The binder studied here covers a patch of loops, strands and helical turns on a PilZ domain-containing protein from Roseibium, where hydrophobic side chains lie among charged ones. The binder is an antibody Fv, and residues are numbered sequentially along each chain. All structures and binding effects described below are predicted, not measured.

Target sequence: MPKREQRAHPRRKTRLRGGKVADLTDRFLSECTIFDLSKGGCRLLVPGHVALPEEILIFDDLDKTIALARVAWRDGKQLGVAFEIPPAPVSMFKAQRLQALQYNYYAVVEGD

Starting antibody: VH: EVQLVESGGGLVQPGGSLRLSCAASGFTSNNYYIHWVRQAPGKGLEWVASIFLGDGDTSYADSVKGRFTISADTSKNTAYLQMNSLRAEDTAVYYCAREFIGEFGLAGKLDYWGQGTLVTVSS VL: DIQMTQSPSSLSASVGDRVTITCRASQSVWIFVAWYQQKPGKAPKLLIYSAKILQSGVPSRFSGSRSGTDFTLTISSLQPEDFATYYCQQYDTSTDIYTFGQGTKVEIK

Computed backbone of the complex, before any changes:
């Protein structure tokens, strides 16, 4: 029998979805692909040359959420993150703060 | 160099009115807030109001709602605080401060401050 | 409104001491906490924002941390110029209401 994952938040397979990564200085770092999303974390694809700090903000373009996450591991373009603050709706922000994000960062990128 | 200069403070009787100005210079974007933060003698900092220079959106502390109005003239990079129905507890040094809005607007920092203007409300 | 409970209200310390000041938010504020230093007769100066990001030009002996709704400012080795009053500040992203803690006066022992 294959061993089940023993983490508190088992990962589920998801369709590929677009997202954005920023640092805590409010700076955009990269677009990303989000997959293996669970309540406790997810995996990201980010171009290998992009340097990432220990903690990042992740914007999910499909669910329109923001999360605070710690980078747990990285292997080239793929990384695993653990949520320190789980995904919450971006609508928790006032519209004035979301203008550039809503216009530039809410466009849904269909997973092909 | 970013500079903020407050003016308009003075002595006023209870129930009176006063208008403060905050002239900002040294940057060219309207993508920022001006805040008023006050400090009563010997006391801590109290946030009063903010305005976003990009669209004029405002927020107020409950202690001043209905009495104070913040406004801005973007052509002059100047914010104003109209203070009406002044009370003794409004006596404070009034600072203006800038909050610059970055790419996602999440940093929430007041990075430049003026030197303050004193408002004294006393009979 | 979100309350910021800052402690202690004052402390006495010597040059070289490690100093820790805490703020507790009454509700989740995410990472949206800043720390300010104020010397008598002067405007406040930003030290830390986003809970732990050092503002440009601030010495590396200052650091910030977050654990849930508890926020901490640490001065690793107190210098003579660090005797001042320190304030935490949060902002509520949904209302754009800002709240300061009550302040902590750091005095020479």
């Amino acid at each position: 029998m294959p061993k089940r994952e023993q983490r508190a938040h088992p990962r589920r397979k998801t369709r590929l979805r677009g997202g954005k990564v920023a640092d805590l200085t409010d700076r955009f770092l990269s677009e990303c692909t989000i997959f293996d999303l669970s309540k406790g974390g997810c995996r990201l694809l980010v171009p290998g040359h992009v340097a990432l700090p220990e903690e990042i903000l992740i914007f999910d373009d499909l669910d329109k959420t923001i999360a605070l996450a710690r980078v747990a591991w990285r292997d080239g373009k793929q990384l695993g993150v653990a949520f320190e603050i789980p995904p919450a709706p971006v609508s928790m922000f006032k519209a004035q703060r979301l203008q550039a994000l809503q216009y530039n960062y809410y466009a849904v990128v269909e997973g092909d | 160099e970013v500079q903020l200069v407050e003016s308009g403070g003075g002595l006023v009787q209870p129930g009176g009115s006063l208008r403060l100005s905050c002239a900002a210079s040294g940057f060219t974007s309207n993508n920022y807030y001006i805040h008023w933060v006050r400090q009563a003698p010997g006391k801590g900092l109290e946030w009063v109001a903010s305005i976003f220079l990009g669209d004029g959106d405002t927020s107020y502390a409950d202690s001043v709602k209905g009495r104070f109005t913040i406004s801005a003239d973007t052509s002059k990079n100047t914010a104003y605080l109209q203070m009406n129905s002044l009370r003794a507890e409004d006596t404070a040094v009034y600072y203006c401060a800038r909050e610059f809005i970055g790419e996602f607007g999440l940093a929430g920092k007041l990075d430049y401050w003026g030197q303050g203007t004193l408002v004294t409300v006393s009979s | 409104d979100i309350q910021m409970t800052q402690s202690p209200s004052s402390l006495s310390a010597s040059v070289g001491d490690r100093v820790t000041i805490t703020c507790r938010a009454s509700q989740s504020v995410w990472i949206f906490v800043a720390w300010y230093q104020q010397k008598p007769g002067k405007a406040p100066k930003l030290l830390i924002y986003s809970a732990k990001i050092l503002q440009s030009g601030v010495p590396s002996r200052f650091s910030g941390s977050r654990s849930g709704t508890d926020f901490t400012l640490t001065i690793s080795s107190l210098q003579p110029e660090d005797f001042a009053t320190y304030y935490c500040q949060q902002y509520d992203t949904s209302t754009d209401i800002y709240t300061f803690g009550q302040g902590t006066k750091v005095e020479i022992k």

At the start, heavy-chain CDR-H3 lies against the target's loop around Asp26, while light-chain CDR-L1 covers target Ile66, Ala67 and Ile85. Both chains reach target Lys94 and Arg97. Each mutant is built from the running best and compared with it.

## Mutant 1: light-chain 31

With light-chain Ile31→Pro in CDR-L1, computed binding goes up sharply. Isoleucine only grazes target Leu24 and Leu68, whereas proline rests against both. Neighboring light-chain Trp30 also reaches Leu68, although CDR-H3 loses some hydrogen bonds to target Asp26. The compact, rigid ring probably helps seat the loop on this hydrophobic patch. This mutant becomes the running best.

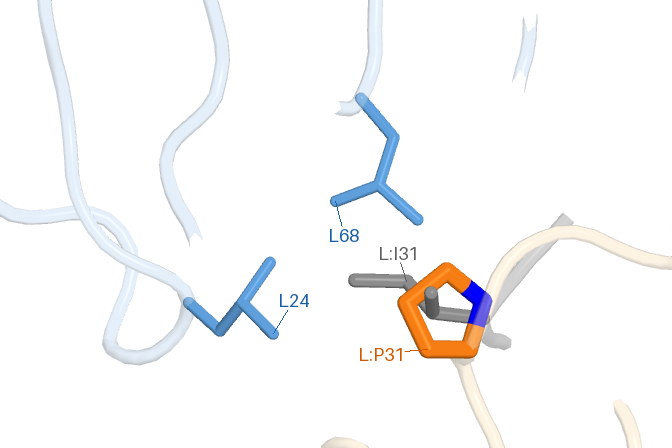
Light-chain Ile31→Pro beside target Leu24 and Leu68, with the old side chain gray, the new one orange and target residues blue. Here and below, any dashes link polar atoms that lie close in one sampled model; the description keeps to bonds found in a majority of the models.

## Mutant 2: heavy-chain 100 and light-chain 93

Heavy-chain Phe100→Arg in CDR-H3, together with light-chain Thr93→Met in CDR-L3, is predicted to weaken binding greatly. Methionine keeps threonine's contact with target Phe93 and extends to target Arg97. Neither side chain at heavy-chain 100 touches the target consistently. This pair alone cannot show which swap is responsible, and neither is kept.

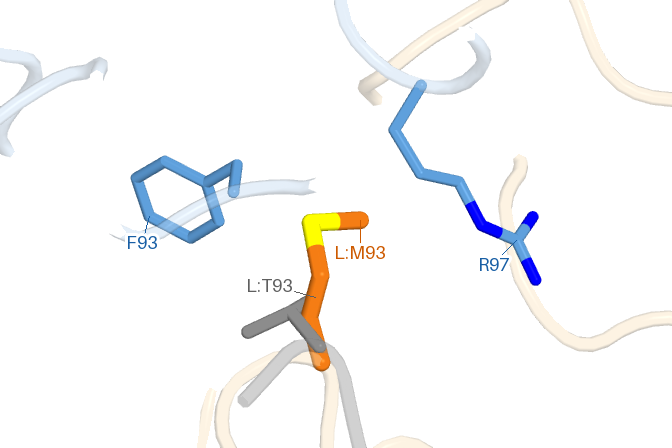
Light-chain Thr93→Met with target Phe93 and Arg97.

## Mutant 3: heavy-chain 100

Heavy-chain Phe100→Arg on its own is computed to be strongly unfavorable, so it suffices for a large loss without the methionine. The position again makes no lasting target contact. Elsewhere, as in the double mutant, hydrogen bonds disappear between heavy-chain Tyr33 and target Arg97, and between heavy-chain Glu103 and the backbone of target Phe28. Phenylalanine may support the shape of CDR-H3 in a way that flexible, charged arginine cannot. It stays.

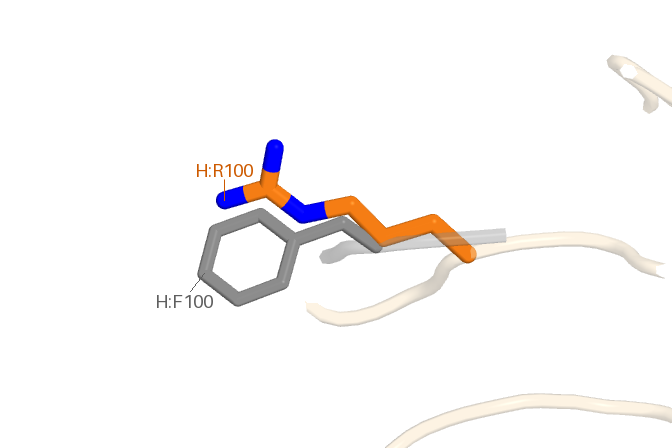
Heavy-chain Phe100→Arg, with no target residue near enough to be drawn.

## Mutant 4: heavy-chain 52

After heavy-chain Phe52→Asn in CDR-H2, the modelled interface deteriorates. The ring that lay against target Gln96 gives way to an amide that hydrogen-bonds to it. The antibody also shifts, and heavy-chain Tyr33 loses its hold on target Arg97 and its hydrogen bond to Gln96. The new polar contact apparently cannot replace a broad aromatic surface, and Phe52 is retained.

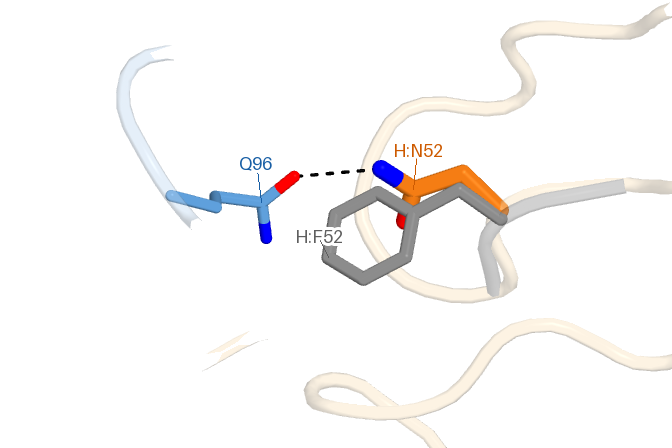
Heavy-chain Phe52→Asn near target Gln96, with the old binder laid onto the new pose.

## Mutant 5: heavy-chain 103

Computed binding goes down with heavy-chain Glu103→Trp in CDR-H3. Glutamate hydrogen-bonds to the backbone of target Phe28, and its own backbone pairs with target Ala100. Tryptophan gives up these bonds, pairs with the backbone of target Asp26, and spreads across target residues including Lys20, Ala22, Phe28, Leu101 and Tyr105. The lost polar anchoring may be worth more than the added surface. The swap is dropped.

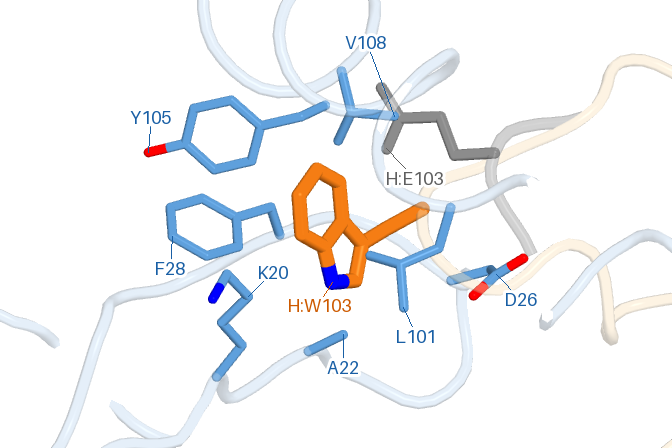
Heavy-chain Glu103→Trp among target Lys20, Ala22, Asp26, Phe28, Leu101, Tyr105 and Val108.

## Mutant 6: heavy-chain 33

Heavy-chain Tyr33→Phe in CDR-H1 leaves computed binding essentially level. Removing the hydroxyl eliminates hydrogen bonds to target Gln96 and Arg97, but the ring still lies against Arg97. Those bonds therefore seem to contribute little on balance. The running best keeps tyrosine.

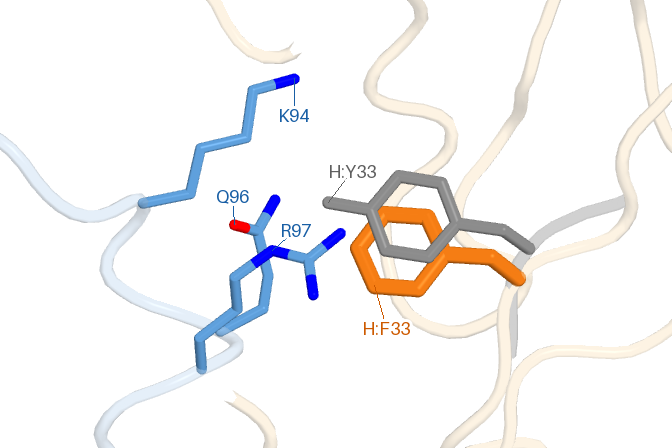
Heavy-chain Tyr33→Phe with target Lys94, Gln96 and Arg97.

## Mutant 7: light-chain 29

Light-chain Val29→Asp in CDR-L1 is computed to be unfavorable. Both side chains merely brush target Ile85, so direct contacts do not explain the loss. A charge may be poorly accommodated where valine helps support the loop. Valine remains.

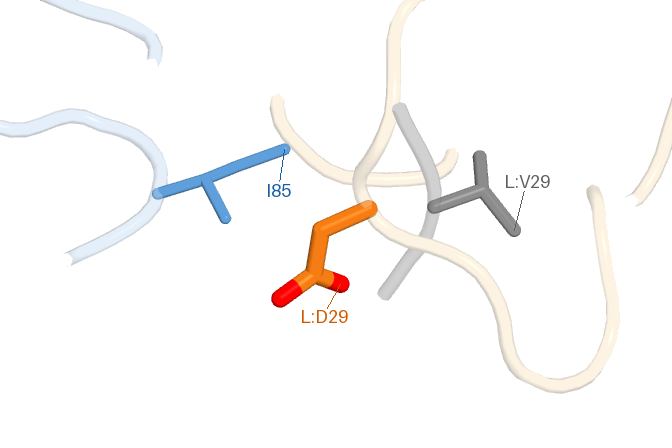
Light-chain Val29→Asp near target Ile85.

## Mutant 8: heavy-chain 102 and 107

Combining heavy-chain Gly102→Asn and Ala107→Ser, both in CDR-H3, is predicted to strengthen binding. Alanine hardly meets target Asp26, but serine hydrogen-bonds to it through both backbone and side chain. Asparagine lightly touches target Thr25 and Asp26, where glycine had no stable contact. Heavy-chain Phe104 also gains contacts with target Phe28 and Leu98. A small hydroxyl donor suits a carboxylate, although neither swap is tested alone and the credit belongs to the pair. Both enter the running best.

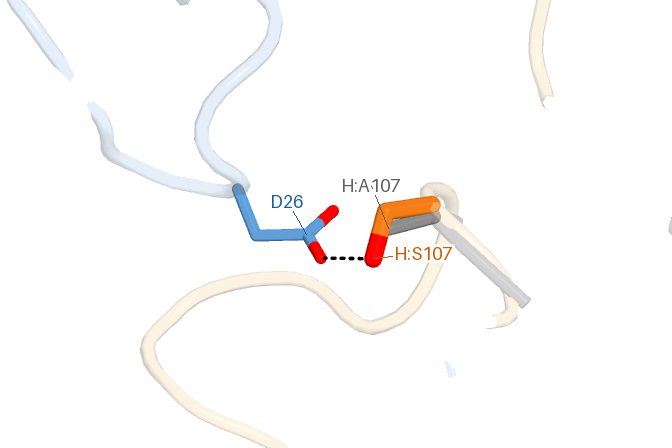
Heavy-chain Ala107→Ser beside target Asp26.

## Mutant 9: heavy-chain 105 and light-chain 94

The modelled interface deteriorates when heavy-chain Gly105→Thr in CDR-H3 accompanies light-chain Ser94→Gly in CDR-L3. Threonine presses against target Asp26 and preserves only part of glycine's backbone bonding to target Arg97, while heavy-chain Glu103 lets go of target Phe28. Light-chain 94 skims target Met92 in either form. Crowding in CDR-H3 is plausible, but so is extra flexibility in CDR-L3. Both swaps are discarded.

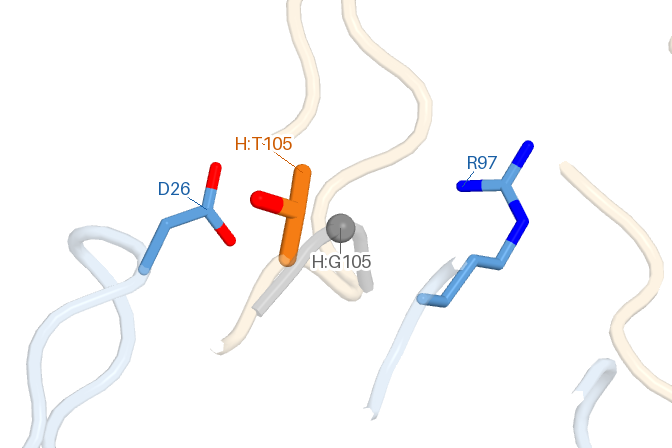
Heavy-chain Gly105→Thr with target Asp26 and Arg97.

## Mutant 10: heavy-chain 104

For heavy-chain Phe104→Val in CDR-H3, computed binding hardly moves. Phenylalanine touches a broad area that includes target Ala22, Phe28, Phe59, Leu98 and Leu101. Valine reaches only Leu101 and target Asp26, while keeping the backbone hydrogen bond to Asp26. That shared core may matter more than the ring's reach. The running best is unchanged.

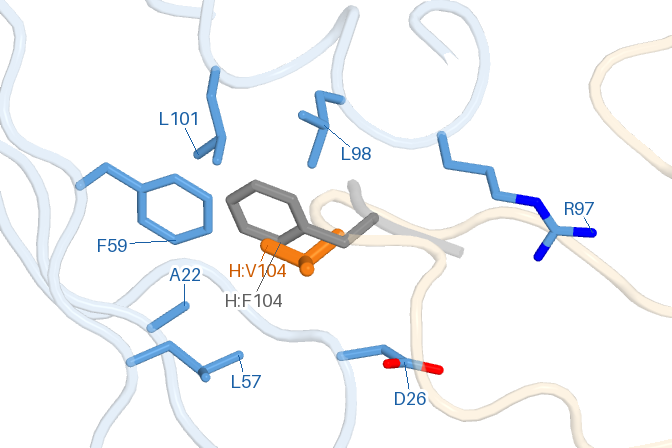
Heavy-chain Phe104→Val among target Ala22, Asp26, Leu57, Phe59, Arg97, Leu98 and Leu101.

## Mutant 11: heavy-chain 33 and light-chain 94

Heavy-chain Tyr33→Leu plus light-chain Ser94→Arg sends computed binding down steeply. Leucine still touches target Arg97, but loses tyrosine's hydrogen bonds and its contact with target Gln96. Arginine, like serine, grazes target Met92, and it also approaches target Lys94. Either the missing aromatic ring or the meeting of positive charges could be costly. Neither swap is adopted.

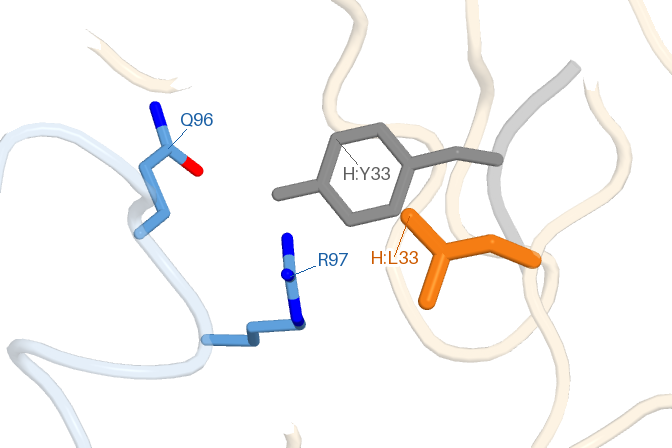
Heavy-chain Tyr33→Leu beside target Gln96 and Arg97.

## Mutant 12: heavy-chain 33

Heavy-chain Tyr33→Lys is predicted to weaken binding severely. Lysine maintains none of tyrosine's contacts with target Gln96 and Arg97, the antibody shifts, and the salt bridge from heavy-chain Glu99 to Arg97 breaks. Repulsion from the arginine is a likely contributor. Taken with the tolerated phenylalanine and the poor leucine-containing mutant, this suggests a preference for a flat aromatic ring. Tyr33 stays.

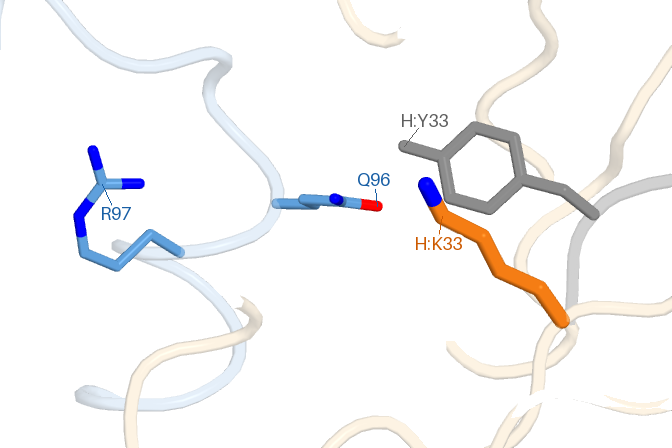
Heavy-chain Tyr33→Lys with target Gln96 and Arg97.

## Mutant 13: light-chain 52 and 98

Light-chain Lys52→Glu in CDR-L2 with light-chain Tyr98→Lys in CDR-L3 is computed to be highly unfavorable. The original lysine forms a salt bridge with target Glu55, and the tyrosine hydrogen-bonds to target Arg97. The mutant cannot be placed reliably on the target, so its contacts are unknown. Each swap would bring like charges together, and either could be at fault. Both are set aside.

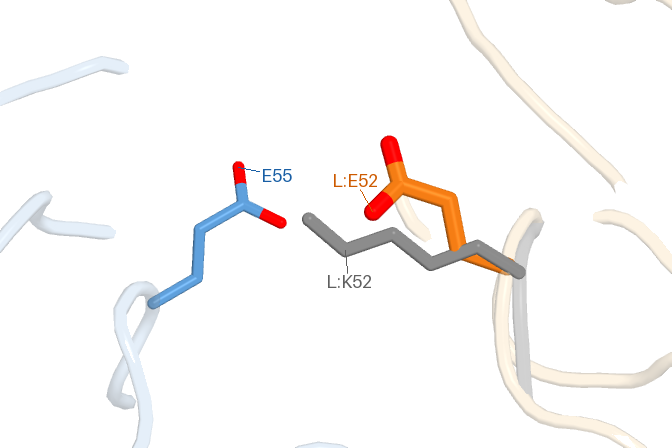
Light-chain Lys52→Glu near target Glu55, with the mutant laid onto the earlier design's pose.

## Mutant 14: heavy-chain 104

With heavy-chain Phe104→Tyr, the modelled interface is about as good as before. Tyrosine adds a hydrogen bond to the backbone of target Asp23 and touches target Leu57, but loses contact with target Phe28, Phe59 and Ala100. Like phenylalanine and valine, it touches target Leu101 and pairs with the backbone of target Asp26, which may explain the tolerance. Phenylalanine is kept.

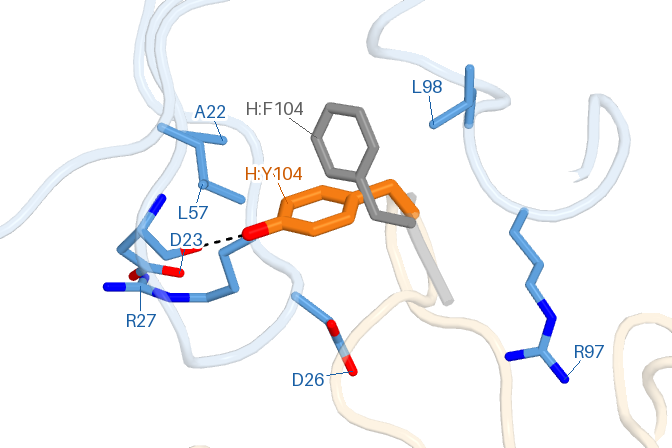
Heavy-chain Phe104→Tyr among target Ala22, Asp23, Asp26, Arg27, Leu57, Arg97 and Leu98.

## Mutant 15: light-chain 50 and 98

Pairing light-chain Ser50→Asp in CDR-L2 with light-chain Tyr98→Gly makes computed binding go down sharply. Serine had nestled against target Leu24 and hydrogen-bonded to its backbone, and tyrosine had bonded to target Arg97. Again the mutant's position on the target is uncertain. Aspartate might be repelled by nearby target Asp26, while glycine removes an Arg97 partner. Both mutants lacking Tyr98 fare badly, but each also adds an acid to CDR-L2, so the cause is unresolved. Neither swap is carried forward.

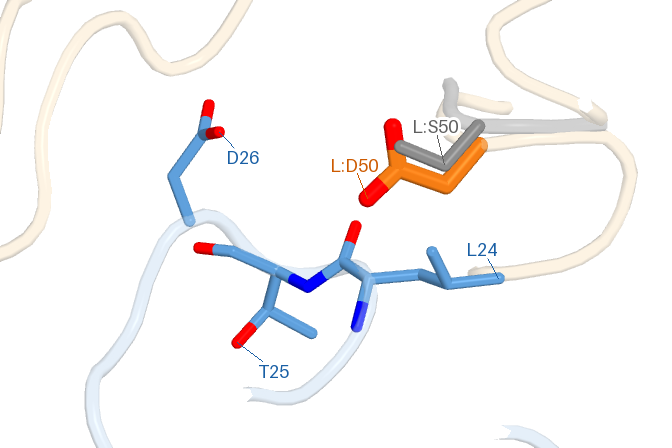
Light-chain Ser50→Asp near target Leu24, Thr25 and Asp26, with the mutant laid onto the earlier design's pose.

## What the target wants

The best design overall is mutant 8, carrying light-chain Ile31→Pro and heavy-chain Gly102→Asn and Ala107→Ser. Its interface is modelled with confidence, and its predicted binding is far stronger than that of the starting antibody.

Final antibody: VH: EVQLVESGGGLVQPGGSLRLSCAASGFTSNNYYIHWVRQAPGKGLEWVASIFLGDGDTSYADSVKGRFTISADTSKNTAYLQMNSLRAEDTAVYYCAREFINEFGLSGKLDYWGQGTLVTVSS VL: DIQMTQSPSSLSASVGDRVTITCRASQSVWPFVAWYQQKPGKAPKLLIYSAKILQSGVPSRFSGSRSGTDFTLTISSLQPEDFATYYCQQYDTSTDIYTFGQGTKVEIK

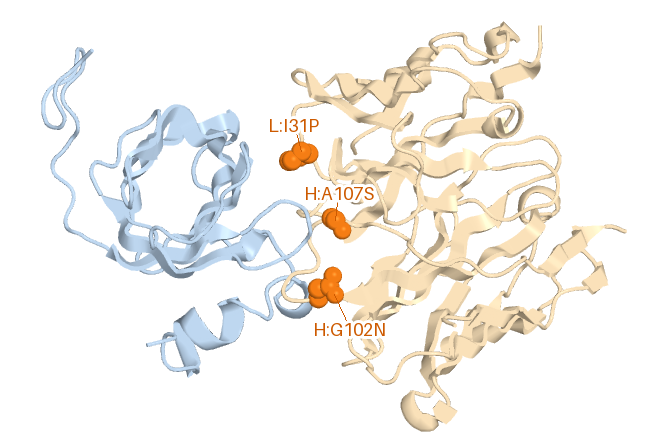
The final complex, with the target pale blue, the binder pale orange and side chains that differ from the start shown as orange spheres.

The predictions favor close hydrophobic contact from CDR-L1, with light-chain Pro31 against target Leu24 and Leu68 and light-chain Trp30 beside it. Around target Asp26, they favor the heavy-chain Asn102 and Ser107 pair, with serine and the loop backbone donating hydrogen bonds. Heavy-chain 103 does better as glutamate than tryptophan, whereas heavy-chain 104 accepts phenylalanine, tyrosine or valine.

Target Gln96 and Arg97 are best met by aromatic rings at heavy-chain 33 and 52. The favored model also surrounds Arg97 with acids and tyrosines, namely heavy-chain Glu99 and light-chain Asp96, Tyr91 and Tyr98, and pairs light-chain Lys52 with target Glu55, although their individual contributions are untested.

The predictions argue against positive charge beside Arg97 and, less certainly, against added acids in CDR-L2 or a side chain at heavy-chain Gly105. They also disfavor the charged replacements tried at heavy-chain Phe100 and light-chain Val29, residues that seem to matter despite making little or no contact with the target.